# A nanobody against a head decoration protein, side chain by side chain

A lone tryptophan marked this binding site, set on a strand and sharing the surface with a phenylalanine, leucines and an assortment of polar side chains. It belonged to our target, a head decoration protein from Enterobacterales. Every structure and binding outcome here was a prediction, with no measured affinity behind it.

The target sequence: MSEEVLTYFQPLGDSDPVYTARGAADLSAATPALTPLMLNETGKLVAWDGTKAGTAVGLLALSVADSATQVTYFKSGSWRLEDIQWPHGVSDEHLKRNAFVGTALSVV

The starting nanobody: EVQLVESGGGLVQPGRSLTLSCAASGFSVSINVMGWYRQAPGKQRELVAAIFLTNITYADSVKGRFTISRDNAKNSIYLQMNSLRPEDTALYYCAALVLRTMKEYWGQGTQVTVSS

Predicted complex (target, then binder):
């Protein structure tokens, strides 16, 4: 079976397949969809802090209103820089474009 | 205009079943991220189930009891809730991340009360 359904998703920049997964999280604040996520020291998903390239692991697929111990996130695909909800205060474009290096996600 | 309308909530006894429906308009449920959230009194809103293309996820507290499904012809999603418990009592919301607009949309919710 081809992945023809995924091609309707192509406003994200190319034809890479897009998958979601569920993960354990430690979110303690409202977090909009398409926020980059990283793992904290206990292995839980938190909002990416924007301090080091290659440390983001996913994009939040559905928002968190207050807090969450579990989330649905995108683990693959090509996503336009302007559509991602980057942390406030992170202005370095190469840091953003390389946030997901080493994963199946890319910034375009 | 995007709208999500939930229905099917009500009062049920523990151990019984209930099906929630969410009718969507203004976008296709078949190609967007869809989810069910719930908010119990005094609690934070939590994601219960999500569906995107062929990928389905559930909260641990409902896995094995709840099933999310999609009917593309009716442009609707459903939440089949089996073996209901008092702790499932909550306002249940349908939500969507519509990928053409990159915006999240919410229904107004349908109340589920599980009590003797």
């Amino acid at each position: 079976m081809s992945e023809e359904v995924l091609t309707y998703f192509q406003p994200l920049g190319d034809s890479d397949p897009v998958y979601t997964a569920r993960g354990a999280a430690d979110l303690s604040a409202a977090t909009p969809a398409l926020t980059p996520l990283m793992l904290n020291e206990t292995g839980k998903l938190v909002a990416w802090d924007g301090t080091k390239a290659g440390t983001a692991v996913g994009l939040l697929a559905l928002s968190v209103a207050d807090s969450a111990t579990q989330v649905t996130y995108f683990k693959s695909g090509s996503w336009r820089l302007e559509d991602i909800q980057w942390p406030h205060g992170v202005s370095d474009e190469h840091l953003k474009r390389n946030a997901f290096v080493g994963t199946a996600l890319s910034v375009v | 205009e995007v709208q999500l309308v939930e229905s099917g909530g009500g009062l049920v006894q523990p151990g019984r079943s209930l099906t929630l429906s969410c009718a969507a308009s203004g976008f296709s449920v078949s190609i967007n991220v869809m989810g069910w959230y719930r908010q119990a009194p005094g609690k934070q809103r939590e994601l219960v189930a999500a569906i995107f293309l062929t990928n389905i996820t559930y909260a641990d507290s409902v896995k094995g009891r709840f099933t999310i499904s999609r009917d593309n012809a009716k442009n609707s999603i459903y939440l089949q809730m089996n073996s209901l418990r008092p702790e499932d009592t909550a306002l249940y919301y349908c939500a969507a991340l519509v990928l053409r607009t990159m915006k999240e949309y919410w229904g107004q919710g349908t109340q589920v009360t599980v009590s003797s």

Residues are numbered sequentially along each chain, with no antibody numbering scheme. In the starting model, the tryptophan, target W79, met the nanobody's M102, which also rested against target L34 and D83. Nearby in CDR3, binder L97 lay against target L34, A61 and F74, while binder E104 hydrogen-bonded to target S63. Binder V33, in CDR1, touched target L62 and F74, and CDR2 ran along target V18, T20, R22 and T72.

A script chose the mutations. Each variant was built on the best design so far, which I'll call the parent, and compared with it.

## CDR2 and its partners in CDR3

L53F was a predicted gain for binding. The old leucine, in the binder's CDR2, only grazed target V18, and the phenylalanine made no lasting contact with the target, so the contacts did not explain the result. This variant became the parent.

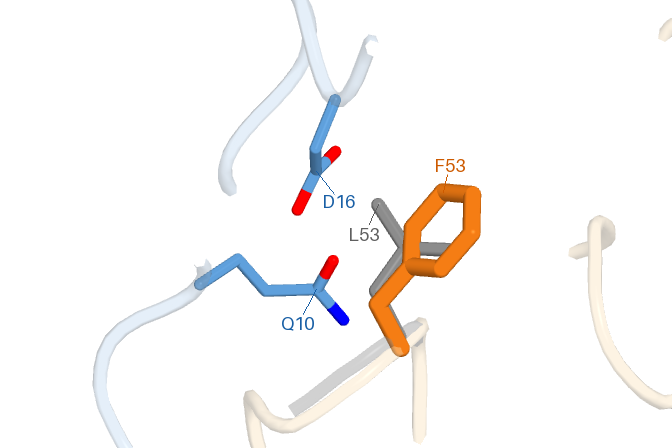
L53F near target Q10 and D16, with the old binder laid onto the new pose, the old side chain in gray, the new one in orange and target residues in blue. Here and below, any dashes link polar atoms that lie close in one sampled model; the text counts only contacts that most of the models share.

The complex with the F52Y and L99I variant was predicted to hold together far less tightly than the parent's. In the parent, binder F52 sat against target V18, T20 and F74, and binder L99, in CDR3, leaned on target W79. The variant could not be placed reliably. An added hydroxyl or a shifted branch might have disturbed these largely nonpolar contacts, but neither could be singled out, and both were dropped.

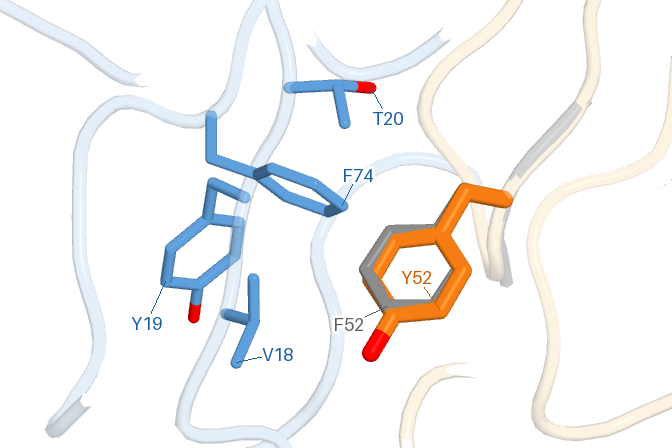
F52Y beside target V18, T20 and F74, with the variant laid onto the parent's pose.

With T54N, T57N and M102Q in place, the target was expected to be engaged far worse than by the parent. Binder T54 had no regular partner, but T57 lay against target R22 and hydrogen-bonded to target T72, and binder M102 covered the patch of L34, W79 and D83. No trustworthy pose emerged. Glutamine is about as long as methionine but much more polar, a plausible mismatch for that patch, though the threonine mutations could have contributed. The parent stayed.

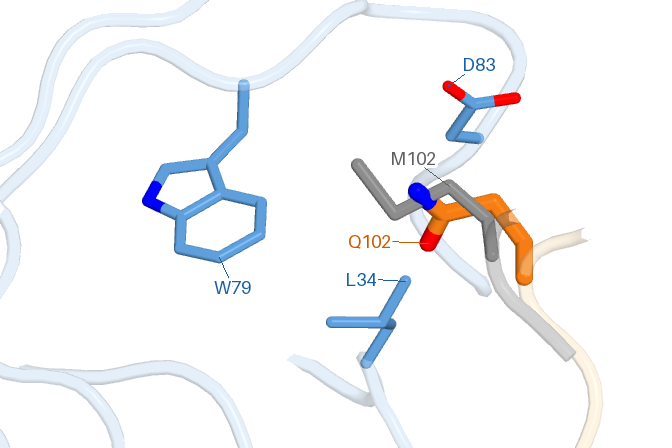
M102Q with target L34, W79 and D83.

Honestly, the F53L, T54I and Y58W mutant looked like a large step backward in the prediction. Position 53 returned to leucine and its light touch on target V18, undoing the earlier gain, and position 54 still had no partner. Binder Y58 had hydrogen-bonded through its backbone to target R22, whereas the tryptophan merely brushed R22 and Q70. Framework L47 also lost its contact with target L62. Perhaps the bulkier ring shifted the binder; in any case, none of the three mutations was kept.

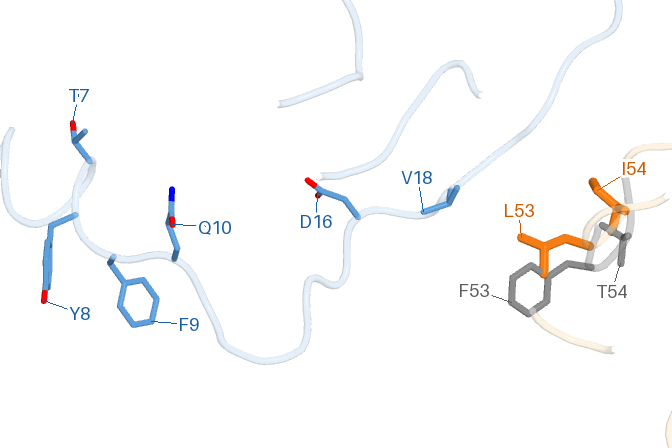
F53L and T54I near target Y8, F9, Q10, D16 and V18.

N55L was likely a major setback for predicted binding. The binder's asparagine had only skimmed target Y19 and T20, yet with leucine there the complex had no dependable arrangement. Since this mutation came alone, it showed that a light contact could mark a sensitive position. I inferred that this stretch of target suited a polar neighbor better than a greasy one. Asparagine was retained.

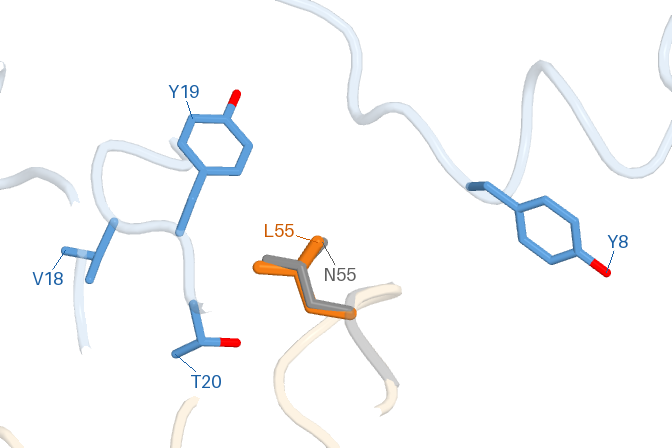
N55L near target Y19 and T20, with the variant laid onto the parent's pose.

## CDR1 and the neighboring CDR2 loop

Versus the parent, the M34Y, G35F and F53Q variant was computed to bind far worse. Binder M34 and G35 had been just within reach of target L62, while F53 had no stable contact, and the variant's position on the target was uncertain. Positions 34 and 35 lie where CDR1 joins the body of the domain, so large rings there might have strained the fold or crowded the interface. All three mutations were discarded.

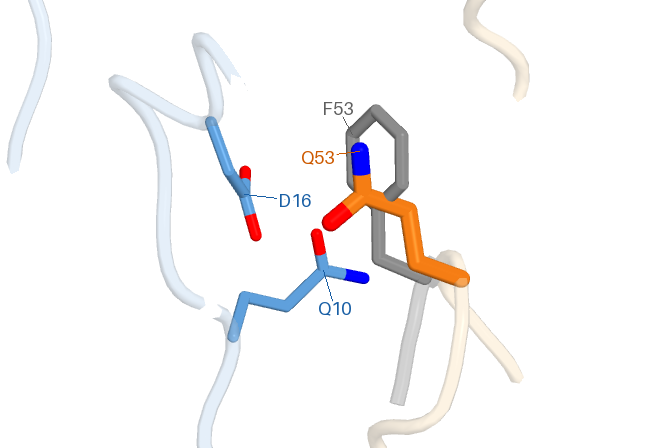
F53Q near target Q10 and D16, with the variant laid onto the parent's pose.

V33A was a loss for modelled binding. The binder's valine had touched both L62 and F74 of the target; alanine reached only L62, and binder E104 also stopped resting against that leucine. This was an unusually clean comparison. Trimming two methyl groups probably left a hydrophobic surface less well covered, and the valine stayed.

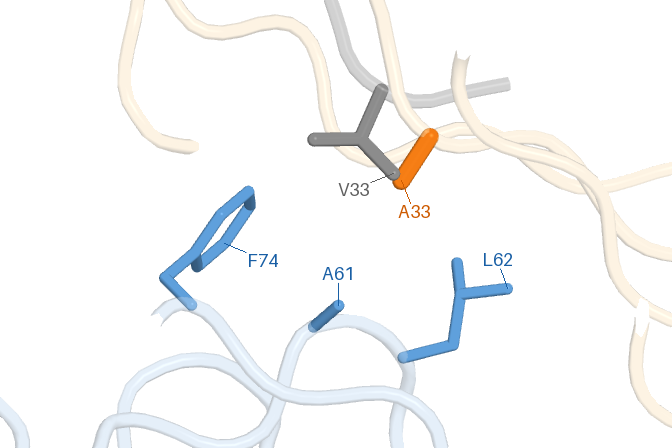
V33A with target A61, L62 and F74.

The I31S and N55D variant formed a tighter predicted complex than the parent did. Binder I31 had touched target Y8 in the starting design, but in this parent it had no persistent contact, and neither did the serine. At position 55, a glancing touch became hydrogen bonds from the aspartate to both the backbone and the side chain of target T20. A carboxylate is a good acceptor for an amide or a hydroxyl, and that fitted with leucine's poor showing here. N55D was thus the likelier contributor, although it was never tested alone. Both mutations were carried forward.

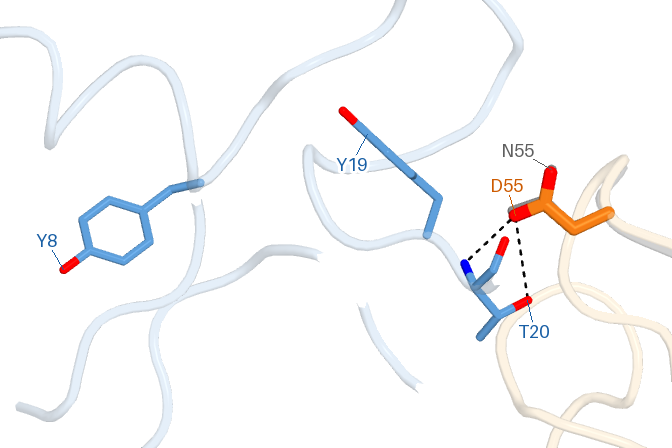
N55D with target Y8, Y19 and T20.

## The hydrophobic surface around target W79 and F74

With F53N and M102Y in place, predicted engagement of the target was far worse than with the parent. The new asparagine just reached target V18. The tyrosine kept methionine's partners, target L34, W79 and D83, while framework D60 lost its hydrogen bond to target Q70. A rigid ring may have fitted less comfortably than a flexible chain, or losing F53 may have mattered, but the contacts did not account well for so large a drop. The parent was unchanged.

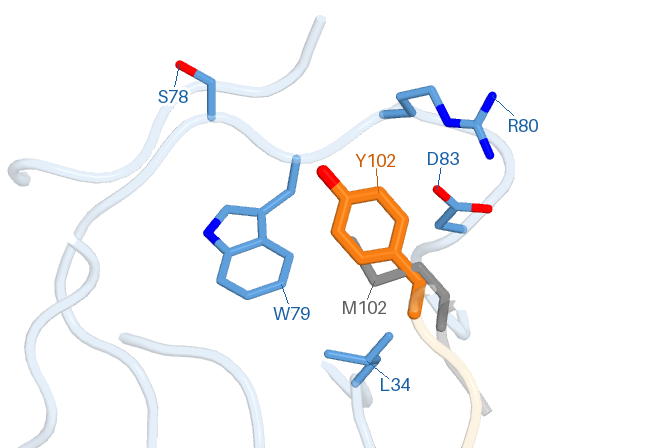
M102Y among target L34, W79, R80 and D83.

Frankly, the L97Y mutant looked like a long step backward in the model. The binder's leucine had nestled among target L34, A61 and F74, and with tyrosine there was no convincing pose. Those partners were all nonpolar, so the larger ring probably lacked room and its hydroxyl a partner. This single mutation was enough to cause the drop, and it was rejected.

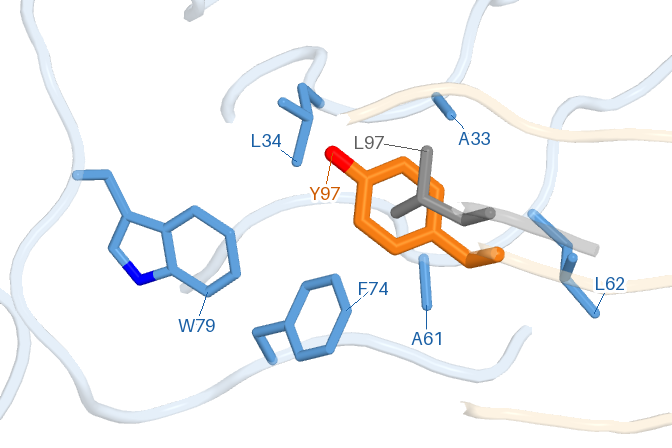
L97Y among target A33, L34, A61 and F74.

F52L with Y58Q was likely a severe setback, going by the prediction. The binder settled into a different pose, in which position 52 had left target V18, T20 and F74 for L62, and position 58 had lost its backbone hydrogen bond to target R22. The phenyl ring may have helped hold CDR2 in register in a way that leucine could not, though Y58Q clouded that reading. Neither mutation survived.

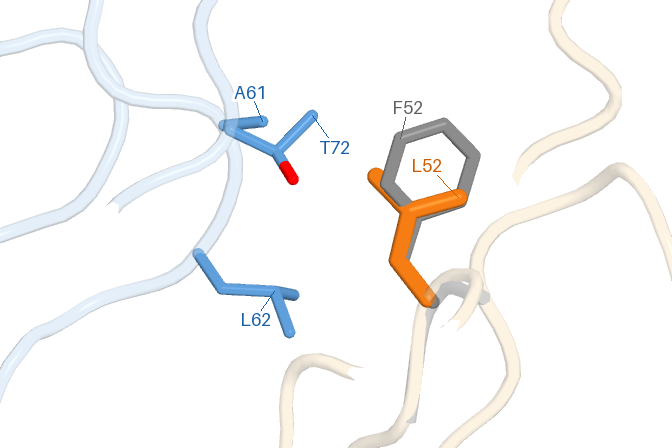
F52L near target A61, L62 and T72, with the old binder laid onto the new pose.

Compared with the parent, the F52M and L97N variant was predicted to bind far worse. Both of the original binder side chains had pressed on target F74, one from CDR2 and one from CDR3, and their replacements gave no reliable complex. Removing a ring while putting an amide into a nonpolar spot presumably weakened that shared hydrophobic contact. The parent stood.

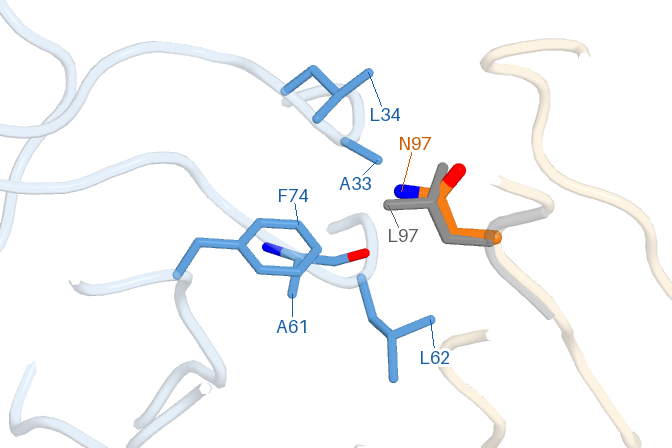
L97N near target L34, A61 and F74, with the variant laid onto the parent's pose.

## The strands carrying target T20, R22 and T72

T57A with R100E was a gain for computed binding. Alanine stayed against target R22 but gave up the threonine's hydrogen bond to target T72, and binder A50 now made contact with T72. Position 100, in CDR3, had no consistent partner before or after. The smaller residue at 57 might have let CDR2 settle closer, or the charge reversal might have acted at a distance. Either way, that hydrogen bond proved dispensable here, and both mutations entered the parent.

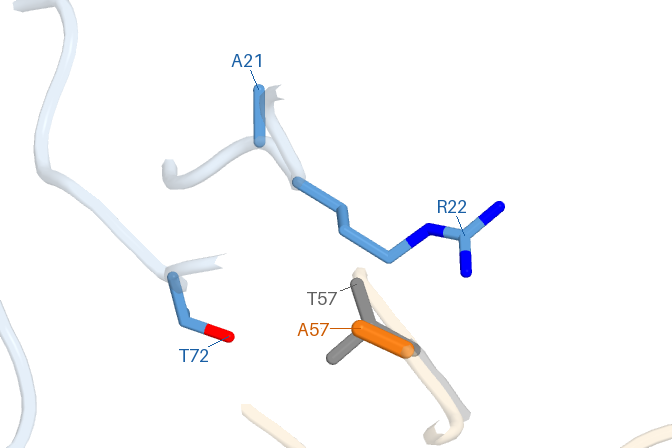
T57A with target A21, R22 and T72.

The complex between the target and the D55S and M102R variant was modelled as far weaker than the parent's. Binder D55 had rested on target T20 and hydrogen-bonded to it, and binder M102 had covered the tryptophan patch. The variant found no credible placement. Serine may have been too short to replace the aspartate, while arginine brought a charge to a mostly nonpolar spot. Both were left behind.

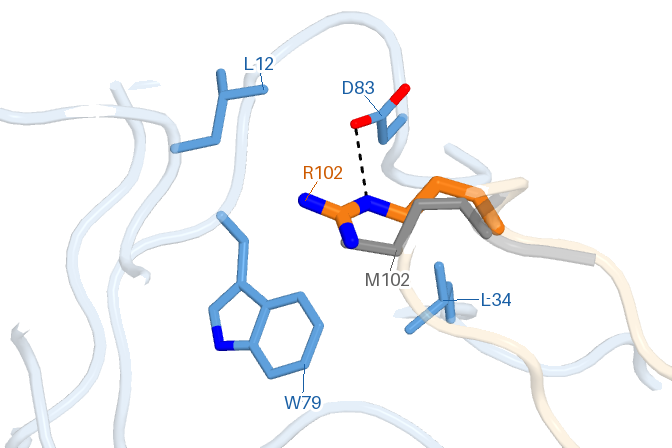
M102R with target L12, L34, W79 and D83.

With A50L, F53V and Y58N in place, the target was predicted to be engaged better than by the parent. Leucine at binder position 50 kept the contact with target T72 and extended to L62, plausibly filling space that alanine left open. Position 53 lost a faint touch on target V18. Asparagine at 58 preserved the backbone hydrogen bond to target R22, which evidently needed no aromatic ring.

Elsewhere, binder D55 lost its bond to the backbone of target T20, and binder D60 its salt bridge to target R22, while the binder's positive K63 no longer sat close to that arginine. The credit could not be divided among the mutations, and all three were carried forward.

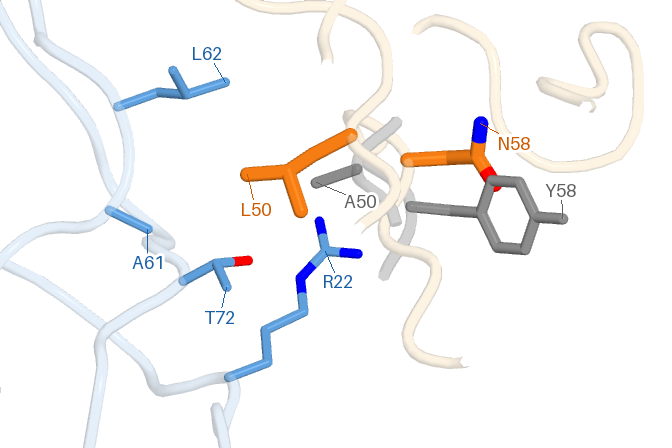
A50L and Y58N with target R22, A61, L62 and T72.

To be honest, the F52Y and A57D mutant looked like a step backward in predicted binding. Tyrosine kept the contacts with target V18, T20 and F74, and aspartate stayed against target R22 while hydrogen-bonding to T72. Binder D55 even regained its bond to the T20 backbone, and the backbone of binder N58 gained one to target Q70. The contacts alone did not explain the loss. Stripping water from the new polar groups may have cost more than the bonds repaid, and the variant was set aside.

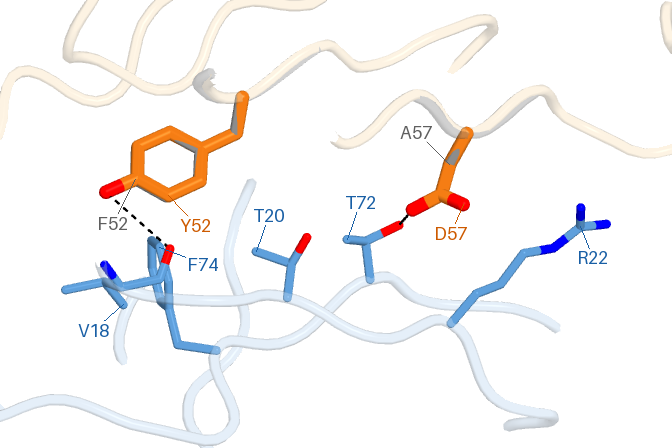
F52Y and A57D with target V18, T20, R22, T72 and F74, with the old binder laid onto the new pose.

## CDR3 beside target D83 and S63

Against the parent, the N58Y and M102R variant was expected to bind far worse. The restored tyrosine only grazed target Q70, without the backbone bond to R22. The arginine formed a salt bridge with target D83, but it lost methionine's contacts with target L34 and W79 and came close to the positive target R80. A salt bridge was apparently a poor trade for that hydrophobic cover, though position 58 may have shared the blame. Neither mutation was adopted.

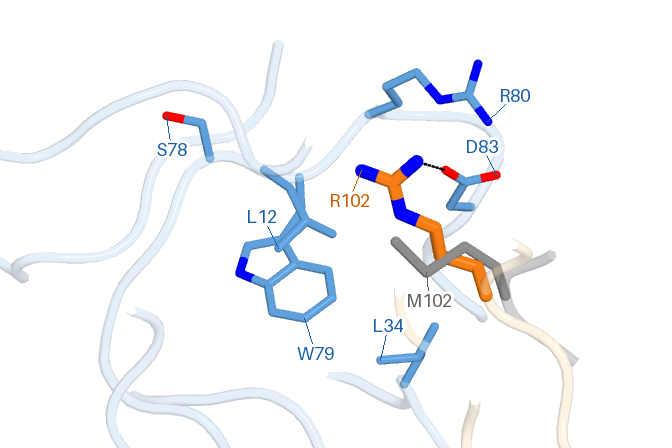
M102R among target L34, W79, R80 and D83.

M34I with E104N was a heavy predicted loss for binding. Binder M34 had only a slight touch on target L62, but binder E104 had lain against L62 and S63 and hydrogen-bonded to the serine's backbone and side chain. No firm pose came out. The shorter, neutral asparagine may have been unable to keep those bonds, although an effect of M34I on the fold remained possible. The parent was kept.

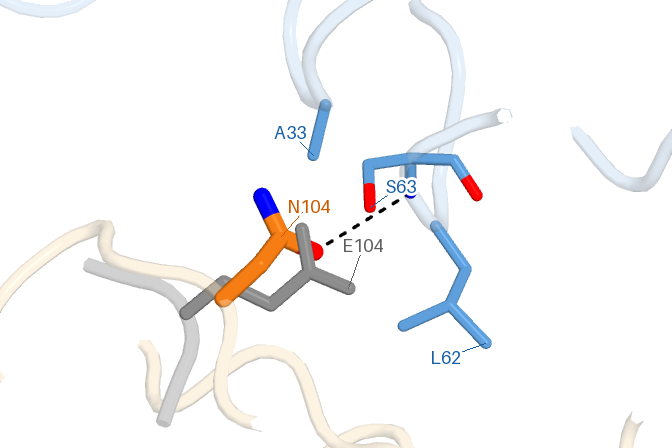
E104N with target A33, L62 and S63.

## The whole interface

The best design was the one that emerged from A50L, F53V and Y58N. Relative to the start it carried I31S, A50L, L53V, N55D, T57A, Y58N and R100E, and it was predicted to bind far better, with a confidently modelled interface.

Its sequence: EVQLVESGGGLVQPGRSLTLSCAASGFSVSSNVMGWYRQAPGKQRELVALIFVTDIANADSVKGRFTISRDNAKNSIYLQMNSLRPEDTALYYCAALVLETMKEYWGQGTQVTVSS

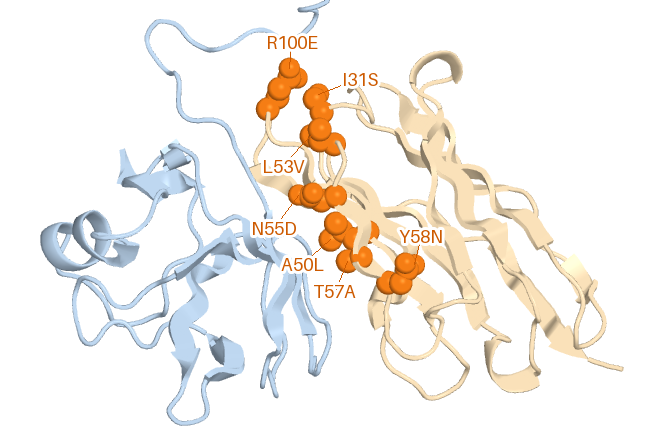
The final complex, with the target in pale blue, the binder in pale orange and the side chains that differ from the start as orange spheres.

So what did this target want? The predictions favored a closely fitted hydrophobic center: binder V33, L47 and L50 on target L62, binder F52 across target V18, T20 and F74, binder L97 against target L34 and F74, and binder L99 and the flexible M102 on target W79. The clearest evidence came from positions 33 and 97, where single mutations argued for keeping valine and leucine.

Around that center, they favored well-placed polar groups: binder D55 at target T20, binder Y37 and E104 at target S63, binder D60 at target Q70, and the backbone of binder position 58 at target R22. A small alanine sufficed at 57.

They disfavored shrinking position 33, a tyrosine at 97 and a leucine at 55. Every variant that replaced F52, M102 or E104 also fared worse, though always alongside other mutations. In these models, extra hydrogen bonds or a salt bridge were no guarantee of a gain, and the favored designs kept the center nonpolar and covered.